# Shaping a minibinder against a PHP domain protein

The target is a PHP domain-containing protein from an uncultured Oscillibacter species. Its binding site combines a strand available for backbone pairing with helices and loops that offer both nonpolar and polar groups.

Target sequence: MESRPRVELSCHTYYSSMDGILSPQDWINIAWESGFRALAITDFQDVQAFWKAAKAVESLRREAEPEAFDFKILYGLETVLEDGCLIHLLVQNQAGLEQLYRLLEIARQDRERPFLRKTEIRAHRNGLLIGCPGMDGEVFRGIEDHLDDDSLEEIGGFYDYLSVLPPCHYQQWSKPGKDLILKISALGKRF

The binder has 65 residues, forming a helix and four strands.

Starting sequence: SFLDLLEEIKKQGESVTTEKTAKNGNKVVFTDIKPKDSHLLFTFIFIKDKNDEIIGAELIIIILR

A model of the two together, with the target as the first chain:
């Protein structure tokens, strides 16, 4: 069972101004040269990287031998639920891309800041993978709030994957962060 | 630390570690772990510079349905 989705490498570009350092092209070059088959771009509330990434991949494809080029950009978004929890949306196919743009329209309707409700995401999730990102994601927040296992299982059932982008240094990826991941591991039979 | 977490999860099942060196001397290290009797697949990714200092990390947990 080694055939798995290529969601394992996800990034913030410099369009995610709080923690993004590399350009979309830099990330693409790193992923390609390292042997990745795909790179997910999940910038916060921003899809400007999509155009740059598409151009960079197309340029790389034109320079490579067509049959040797096995690399794909996964177009994604980091946005917020109504309660402020972060959520990731990854496009799996063209239908999912259309749903992502539709969700962006919905997130901005009659709202002072962009957010989405789970009901809106469920209604438009065809072709999307739904991710729970790190300590600001719903699963991790639920563990911190001491929700019971039944509640955590229900929350986790909304998501297709969980992602964690810890700080590189001794920042607050402390014992509580480790305990959160170990709790998720313990729940693995129930998901 | 995040490395301590990796070691604890590795104890739970089979793991495979792969390392690749980029042109600039940085390394990308992948450790895939499938805990026994779990619906989860863990992938730990570390990016190290030429001095073996970690400059990036990520954990992806896929929920296998």
């Amino acid at each position: 069972m080694e055939s798995r989705p290529r969601v394992e490498l996800s990034c913030h570009t410099y369009y995610s101004s709080m923690d993004g350092i590399l350009s979309p092209q830099d990330w693409i070059n790193i992923a390609w040269e390292s042997g990745f088959r795909a790179l997910a771009i999940t910038d916060f509330q921003d899809v400007q990287a999509f155009w740059k990434a598409a151009k960079a991949v197309e340029s790389l494809r034109r320079e490579a031998e067509p049959e040797a080029f096995d690399f794909k950009i996964l177009y994604g978004l980091e946005t917020v639920l109504e309660d402020g929890c972060l959520i990731h949306l990854l496009v799996q196919n063209q239908a999912g891309l259309e749903q992502l743009y539709r969700l962006l329209e919905i997130a901005r309707q009659d709202r002072e800041r962009p957010f989405l409700r789970k009901t809106e995401i469920r209604a438009h999730r065809n072709g999307l993978l739904i991710g729970c990102p790190g300590m600001d994601g719903e699963v991790f927040r639920g563990i911190e709030d001491h929700l019971d296992d039944d509640s955590l299982e229900e929350i986790g059932g909304f998501y297709d994957y969980l992602s964690v982008l810890p700080p590189c240094h001794y920042q607050q990826w402390s014992k509580p962060g480790k305990d959160l991941i170990l709790k998720i591991s313990a729940l693995g039979k129930r998901f | 630390s995040f490395l301590d977490l990796l070691e604890e999860i590795k104890k739970q099942g089979e793991s495979v570690t792969t390392e690749k060196t980029a042109k600039n001397g940085n390394k990308v290290v992948f450790t895939d772990i499938k805990p026994k009797d779990s619906h989860l697949l863990f992938t730990f990714i570390f990016i190290k510079d030429k001095n073996d200092e970690i400059i990036g990390a990520e954990l992806i947990i896929i929920i296998l349905r």

All structures and binding effects here are computed estimates that only experiments could confirm. Each trial mutates the working design, meaning the best binder so far, and is compared with it.

## Trial 1

Q: Binder Ile45 rests against target Glu8, while binder Gly56 has no steady partner. Would I45W with G56L disrupt binding?

A: No, predicted binding looks undisturbed. Trp45 hydrogen-bonds to the backbone of target Glu8 and reaches target Leu9 and Phe36, while Leu56 grazes target Pro167 and Tyr170. The added contact brings no clear benefit, so neither mutation is kept.

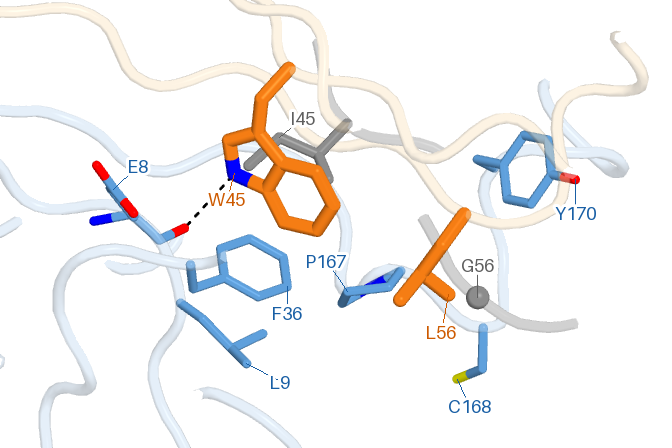
I45W and G56L near target Glu8, Leu9, Phe36 and Tyr170, with old side chains gray, new ones orange and target residues blue. The close-ups each come from a single predicted structure, whose polar contacts are dashed; the text counts only contacts that most of the models share.

## Trial 2

Q: Binder Phe42 lies against target Ser185, and binder Ile55 makes no lasting contact. Does F42S with I55W damage binding?

A: It does; predicted binding suffers badly. No reliable complex emerges. Serine may be too small and polar to replace the ring, though the bulky tryptophan could also be responsible.

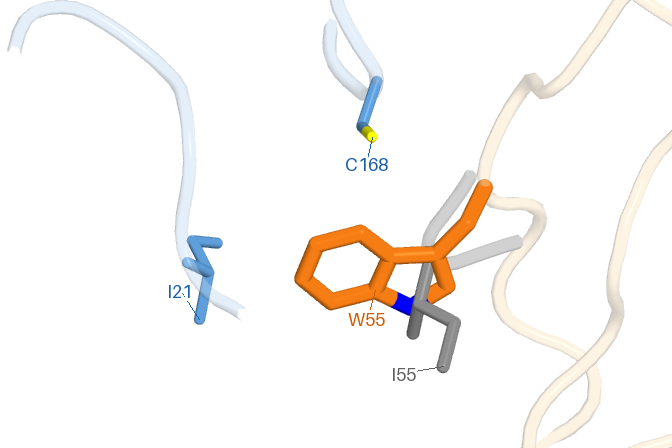
I55W near target Ile21 and Cys168.

## Trial 3

Q: Binder Asp37 brushes target Lys189, and binder Glu58 skims a patch including target Leu165. Do D37L and E58L improve complementarity?

A: No, modelled binding worsens. The leucines settle against target Lys189 and Leu165, but binder Ile45 and Ile60 lose contact with target Glu8 and Val7. The new packing apparently fails to repay these losses.

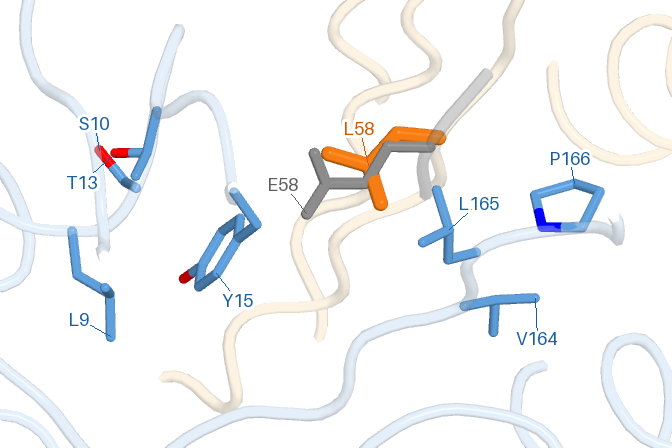
E58L near target Tyr15, Val164, Leu165 and Pro166.

## Trial 4

Q: Binder Lys20 grazes target Gly35, binder Ser38 meets target Gly188, and binder Leu40 nestles among target Ile184, Gly188 and Phe191. Is a colleague right that K20A, S38H and L40T weaken binding?

A: Yes, predicted binding is far poorer. The variant finds no dependable placement. Shorter, polar threonine probably fills leucine's nonpolar niche badly, but the three effects cannot be separated.

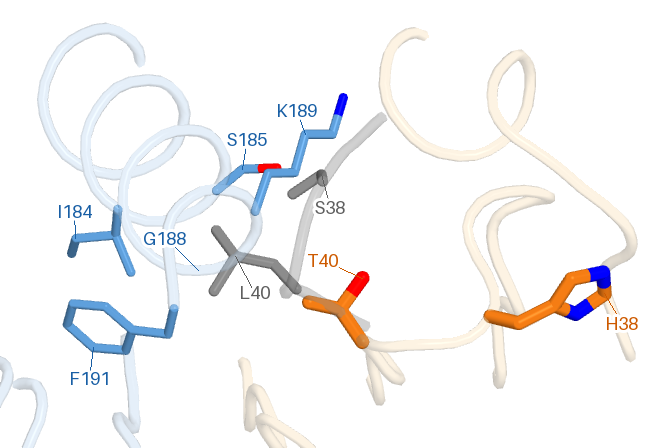
L40T and S38H near target Ile184, Gly188 and Phe191.

## Trial 5

Q: Binder Ile61 holds target Leu162 through backbone hydrogen bonding and packing, while binder Asp37 brushes target Lys189. In what direction, if any, would D37W with I61Y move binding?

A: Sharply downward, by prediction. No convincing bound arrangement appears. Tyrosine might crowd the paired strands, although the loop tryptophan may contribute.

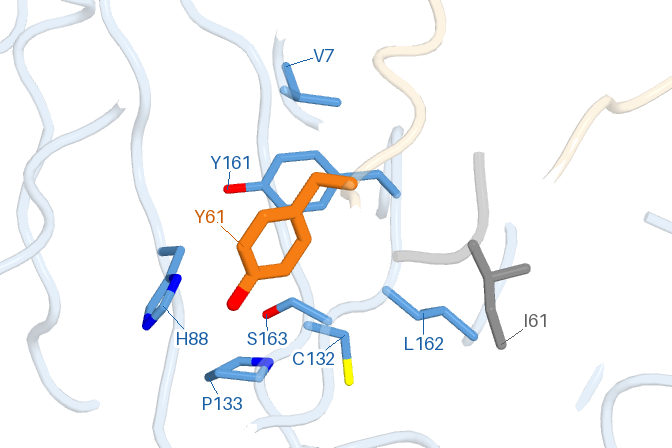
I61Y near target Tyr161, Leu162 and Ser163.

## Trial 6

Q: Binder Ile47 and Asn51 have no steady target partners. True or false: the I47K, N51D variant binds less tightly?

A: False; it is predicted to bind more tightly and becomes the working design. Lys47 lies against target Phe36, binder Phe30 picks up target Arg6, and binder Asp51 stays unengaged. Lysine may suit this spot because its carbon chain can cover a ring while its charge stays in water, though its effect is not isolated.

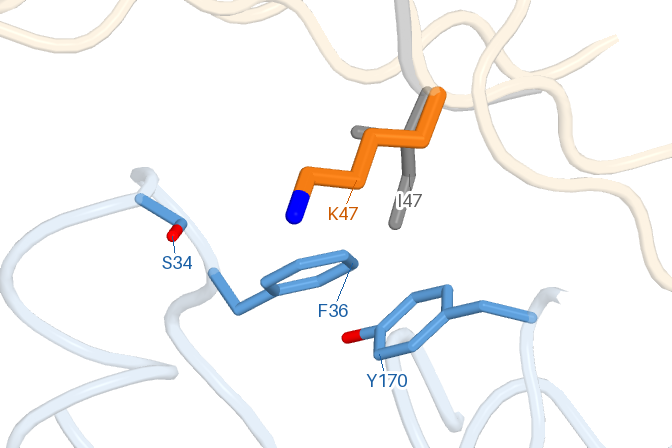
I47K near target Ser34, Phe36 and Tyr170.

## Trial 7

Q: Binder Lys20 now skims target Glu8 and Arg37, and binder Val28 meets target Phe36. Binder His39 hydrogen-bonds to the target backbone at Gly188 and Lys189 and leans on target Lys189 and Phe191. Would K20Y, V28A and H39N disrupt binding?

A: No, they enhance predicted binding, and all are carried forward. The binder shifts: Tyr20 meets target Ser34, Ala28 grazes target Tyr14, and Asn39 preserves the hydrogen bonds. The smaller side chains may permit a better seating.

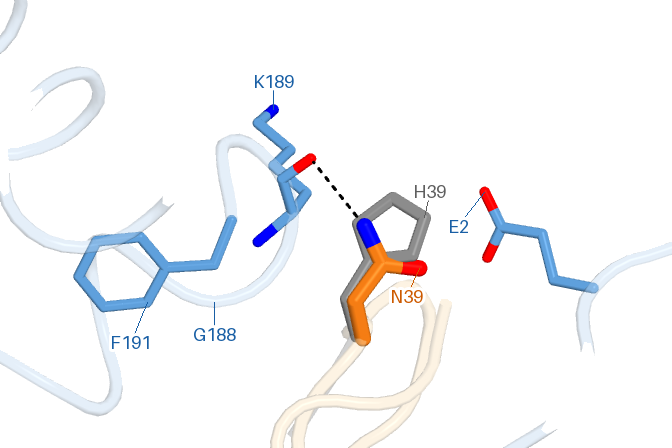
H39N near target Gly188, Lys189 and Phe191.

## Trial 8

Q: Binder Gln12, on the helix, hydrogen-bonds to target Ser185, while binder Lys23 has no regular partner. Does Q12K with K23E damage binding?

A: It does; computed binding suffers greatly. Lys12 only brushes target Ser185, and the binder moves. The lost hydrogen bond is a plausible cause, as is the charge reversal at position 23.

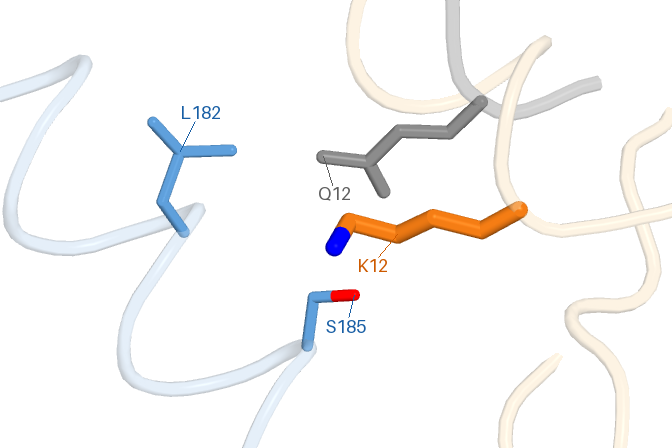
Q12K near target Leu182 and Ser185.

## Trial 9

Q: Binder Ile9 grazes target Leu182 and Ser185, binder Phe42 covers that serine, and binder Lys47 now rests on target Trp27. Do I9L, F42K and K47I improve complementarity?

A: No, predicted binding is much worse. There is no trustworthy complex to inspect. Replacing the ring with a charge may be costly, echoing trial 2, but undoing I47K could matter too.

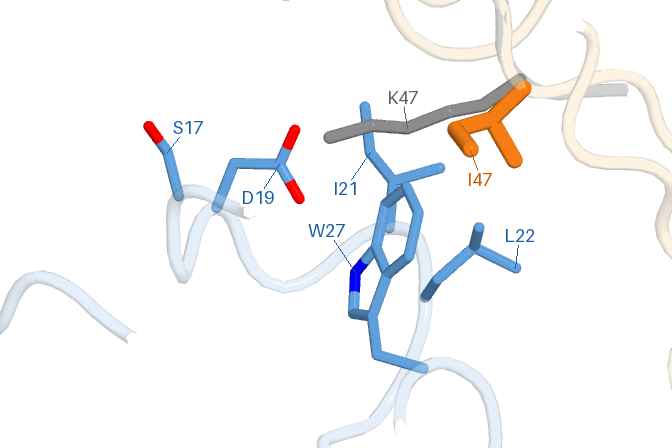
K47I near target Ile21, Leu22 and Trp27.

## Trial 10

Q: Binder Leu3 makes no steady contact, and binder Gln12 hydrogen-bonds to target Ser185. A colleague expects L3F with Q12R to bind more poorly. Is that so?

A: Yes, far more poorly in the model. Arg12 keeps a hydrogen bond to target Ser185 and binder Phe3 remains unengaged, so the contacts do not explain the drop. Together with trial 8, it suggests that position 12 prefers a neutral amide to a long, positive side chain.

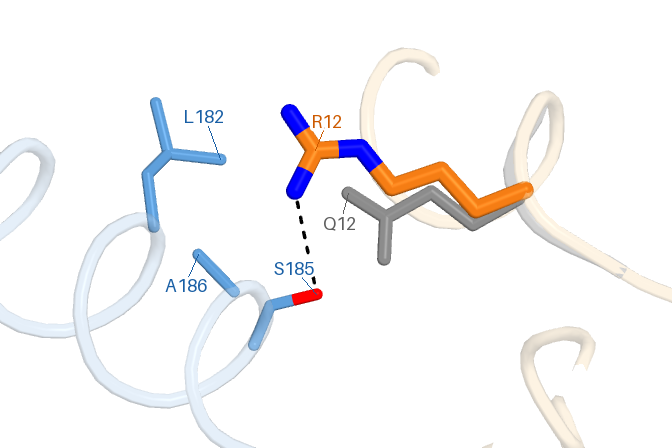
Q12R near target Leu182, Ser185 and Ala186.

## Trial 11

Q: Binder Ile61 pairs with target Leu162, while binder Leu64 has no lasting partner. Which way, if any, would I61M with L64D move binding?

A: Steeply downward, according to the prediction. The binder's placement becomes uncertain. Branched isoleucine favors strands, so flexible methionine and a nearby aspartate may loosen the pairing segment.

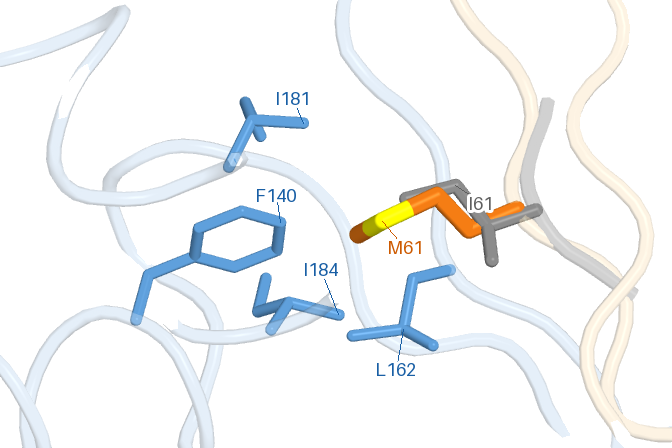
I61M near target Leu162, Ile181 and Ile184.

## Trial 12

Q: Binder Glu14 is unengaged, binder Ala22 touches target Ile30, and binder Thr43 grazes target Arg6. True or false: E14K, A22G and T43K loosen binding?

A: False; predicted binding tightens, and all three join the working design. The new residues make little contact themselves, but binder Lys23 and Asn24 gain backbone hydrogen bonds with target Glu33. Glycine's flexibility may let this loop approach, though the added positive charge could also help.

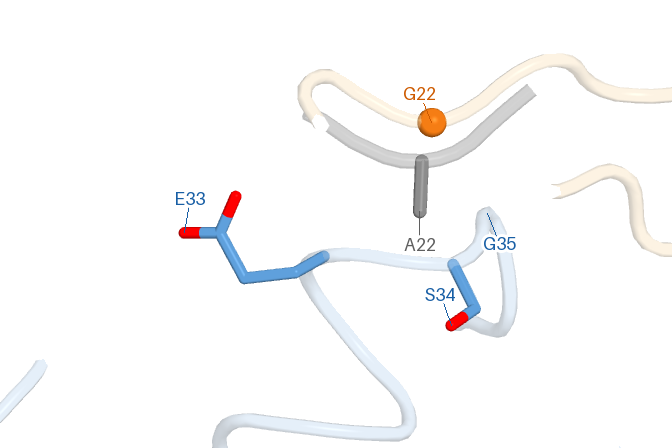
A22G near target Glu33, Ser34 and Gly35.

## Trial 13

Q: Binder Asn24 hydrogen-bonds to target Glu33 and Ser34, while binder Ser1 and Gly56 lack steady partners. Would S1M, N24Q and G56W disrupt binding?

A: Yes, modelled binding is severely disrupted. Trp56 reaches target Leu165, but Gln24 merely brushes target Glu33, and binder Asn26 loses its hydrogen bond to target Ser34. Glutamine may be too long for this close polar network.

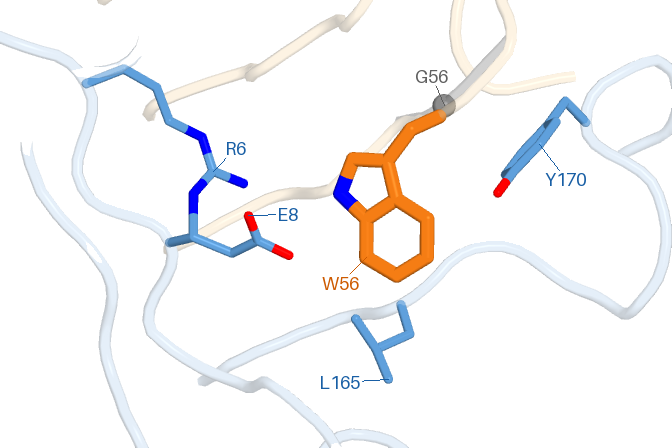
G56W near target Leu165 and Tyr170.

## Trial 14

Q: Binder Leu40 contacts target Ile184, Gly188 and Phe191, and binder Ile45 now spans target Tyr15 and Phe36. Does L40V with I45V damage binding?

A: It does; predicted binding falls a long way. Val40 retains only target Gly188, and Val45 only target Phe36, while binder Asn24 loses its hydrogen bonds. Valine keeps the nonpolar chemistry but seems to lack the reach.

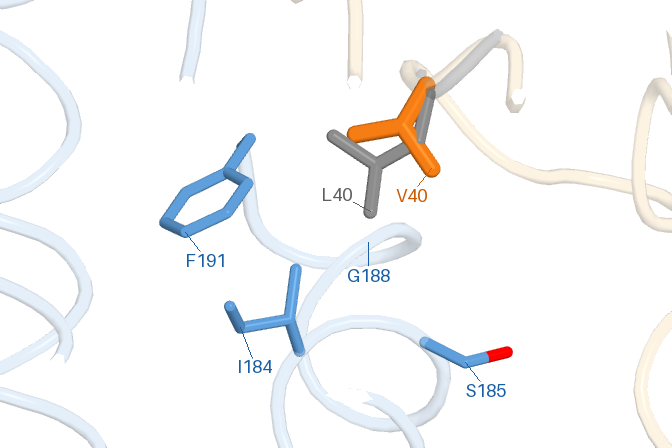
L40V near target Ile184, Gly188 and Phe191.

## Trial 15

Q: Binder Glu58 hydrogen-bonds to the backbone of target Tyr15 and lies against it and target Leu165. Binder Ile45 touches the same tyrosine and target Phe36. Do I45V and E58Q improve complementarity?

A: No, computed binding worsens. Val45 keeps target Phe36 and Gln58 keeps target Leu165, but both release the tyrosine. Shorter reach and a weaker hydrogen-bond acceptor are likely reasons.

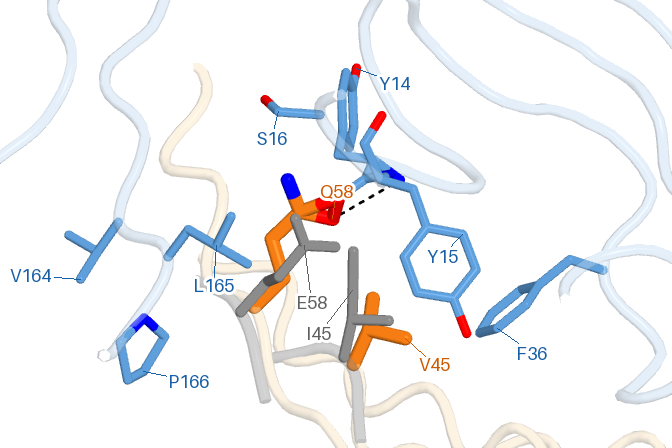
E58Q and I45V near target Tyr15, Phe36 and Leu165.

## Trial 16

Q: Binder Asn24 bonds to target Glu33 and Ser34, binder Phe42 covers target Ser185, and binder Glu58 holds target Tyr15. Is a colleague right to expect poorer binding from N24D, F42Y and E58M?

A: Yes, the prediction is far poorer. Tyr42 adds a hydrogen bond to the backbone of target Ser185, but the binder shifts, the loop around Asp24 lets go, and Met58 only skims target Val164 and Pro166. Repulsion between aspartate and target Glu33 may contribute, alongside the lost grip on target Tyr15.

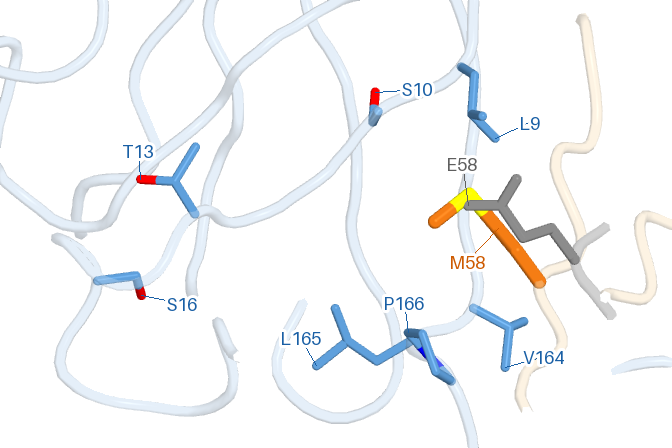
E58M near target Val164, Leu165 and Pro166.

## What this target wants

The best design comes from trial 12 and carries E14K, K20Y, A22G, V28A, H39N, T43K, I47K and N51D. It is predicted to bind far better than the start, with a confidently modelled interface.

Final sequence: SFLDLLEEIKKQGKSVTTEYTGKNGNKAVFTDIKPKDSNLLFKFIFKKDKDDEIIGAELIIIILR

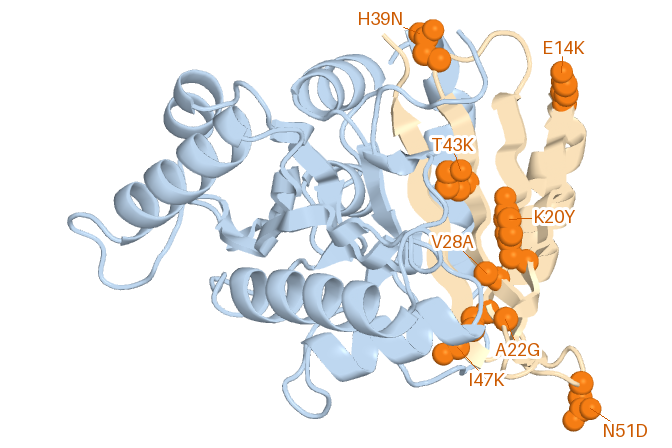
The final complex, with the target pale blue, the binder pale orange and side chains that differ from the start as orange spheres.

The predictions favor a nonpolar binder strand whose Leu59, Ile61 and Ile63 pair with the backbone of target Val164, Leu162 and Asp160. Alongside it, the binder helix sets Phe2 against target Trp173 and Leu5 against target Ile181 and Leu182, while binder Glu8 forms a salt bridge with target Lys178. Of these binder positions, only 61 is varied here.

Around that core, they favor nonpolar side chains with enough reach: binder Leu40 for target Ile184 and Phe191, binder Phe42 for target Ser185, and binder Ile45 for target Tyr15 and Phe36. The favored polar contacts are specific, with neutral binder Gln12 at target Ser185, acidic binder Glu58 at target Tyr15, and compact binder Asn24 and Asn26 at target Glu33 and Ser34. Small residues at binder positions 22 and 28 accompany the gains, as do binder Tyr20 and Lys47, which finish against target His12 and Phe36.

Because every trial combines mutations, these preferences remain inferences. The predictions argue against shortening the nonpolar anchors, replacing binder Ile61 or Glu58, putting positive charge at binder position 12, or trading the loop's hydrogen bonds for bulk elsewhere.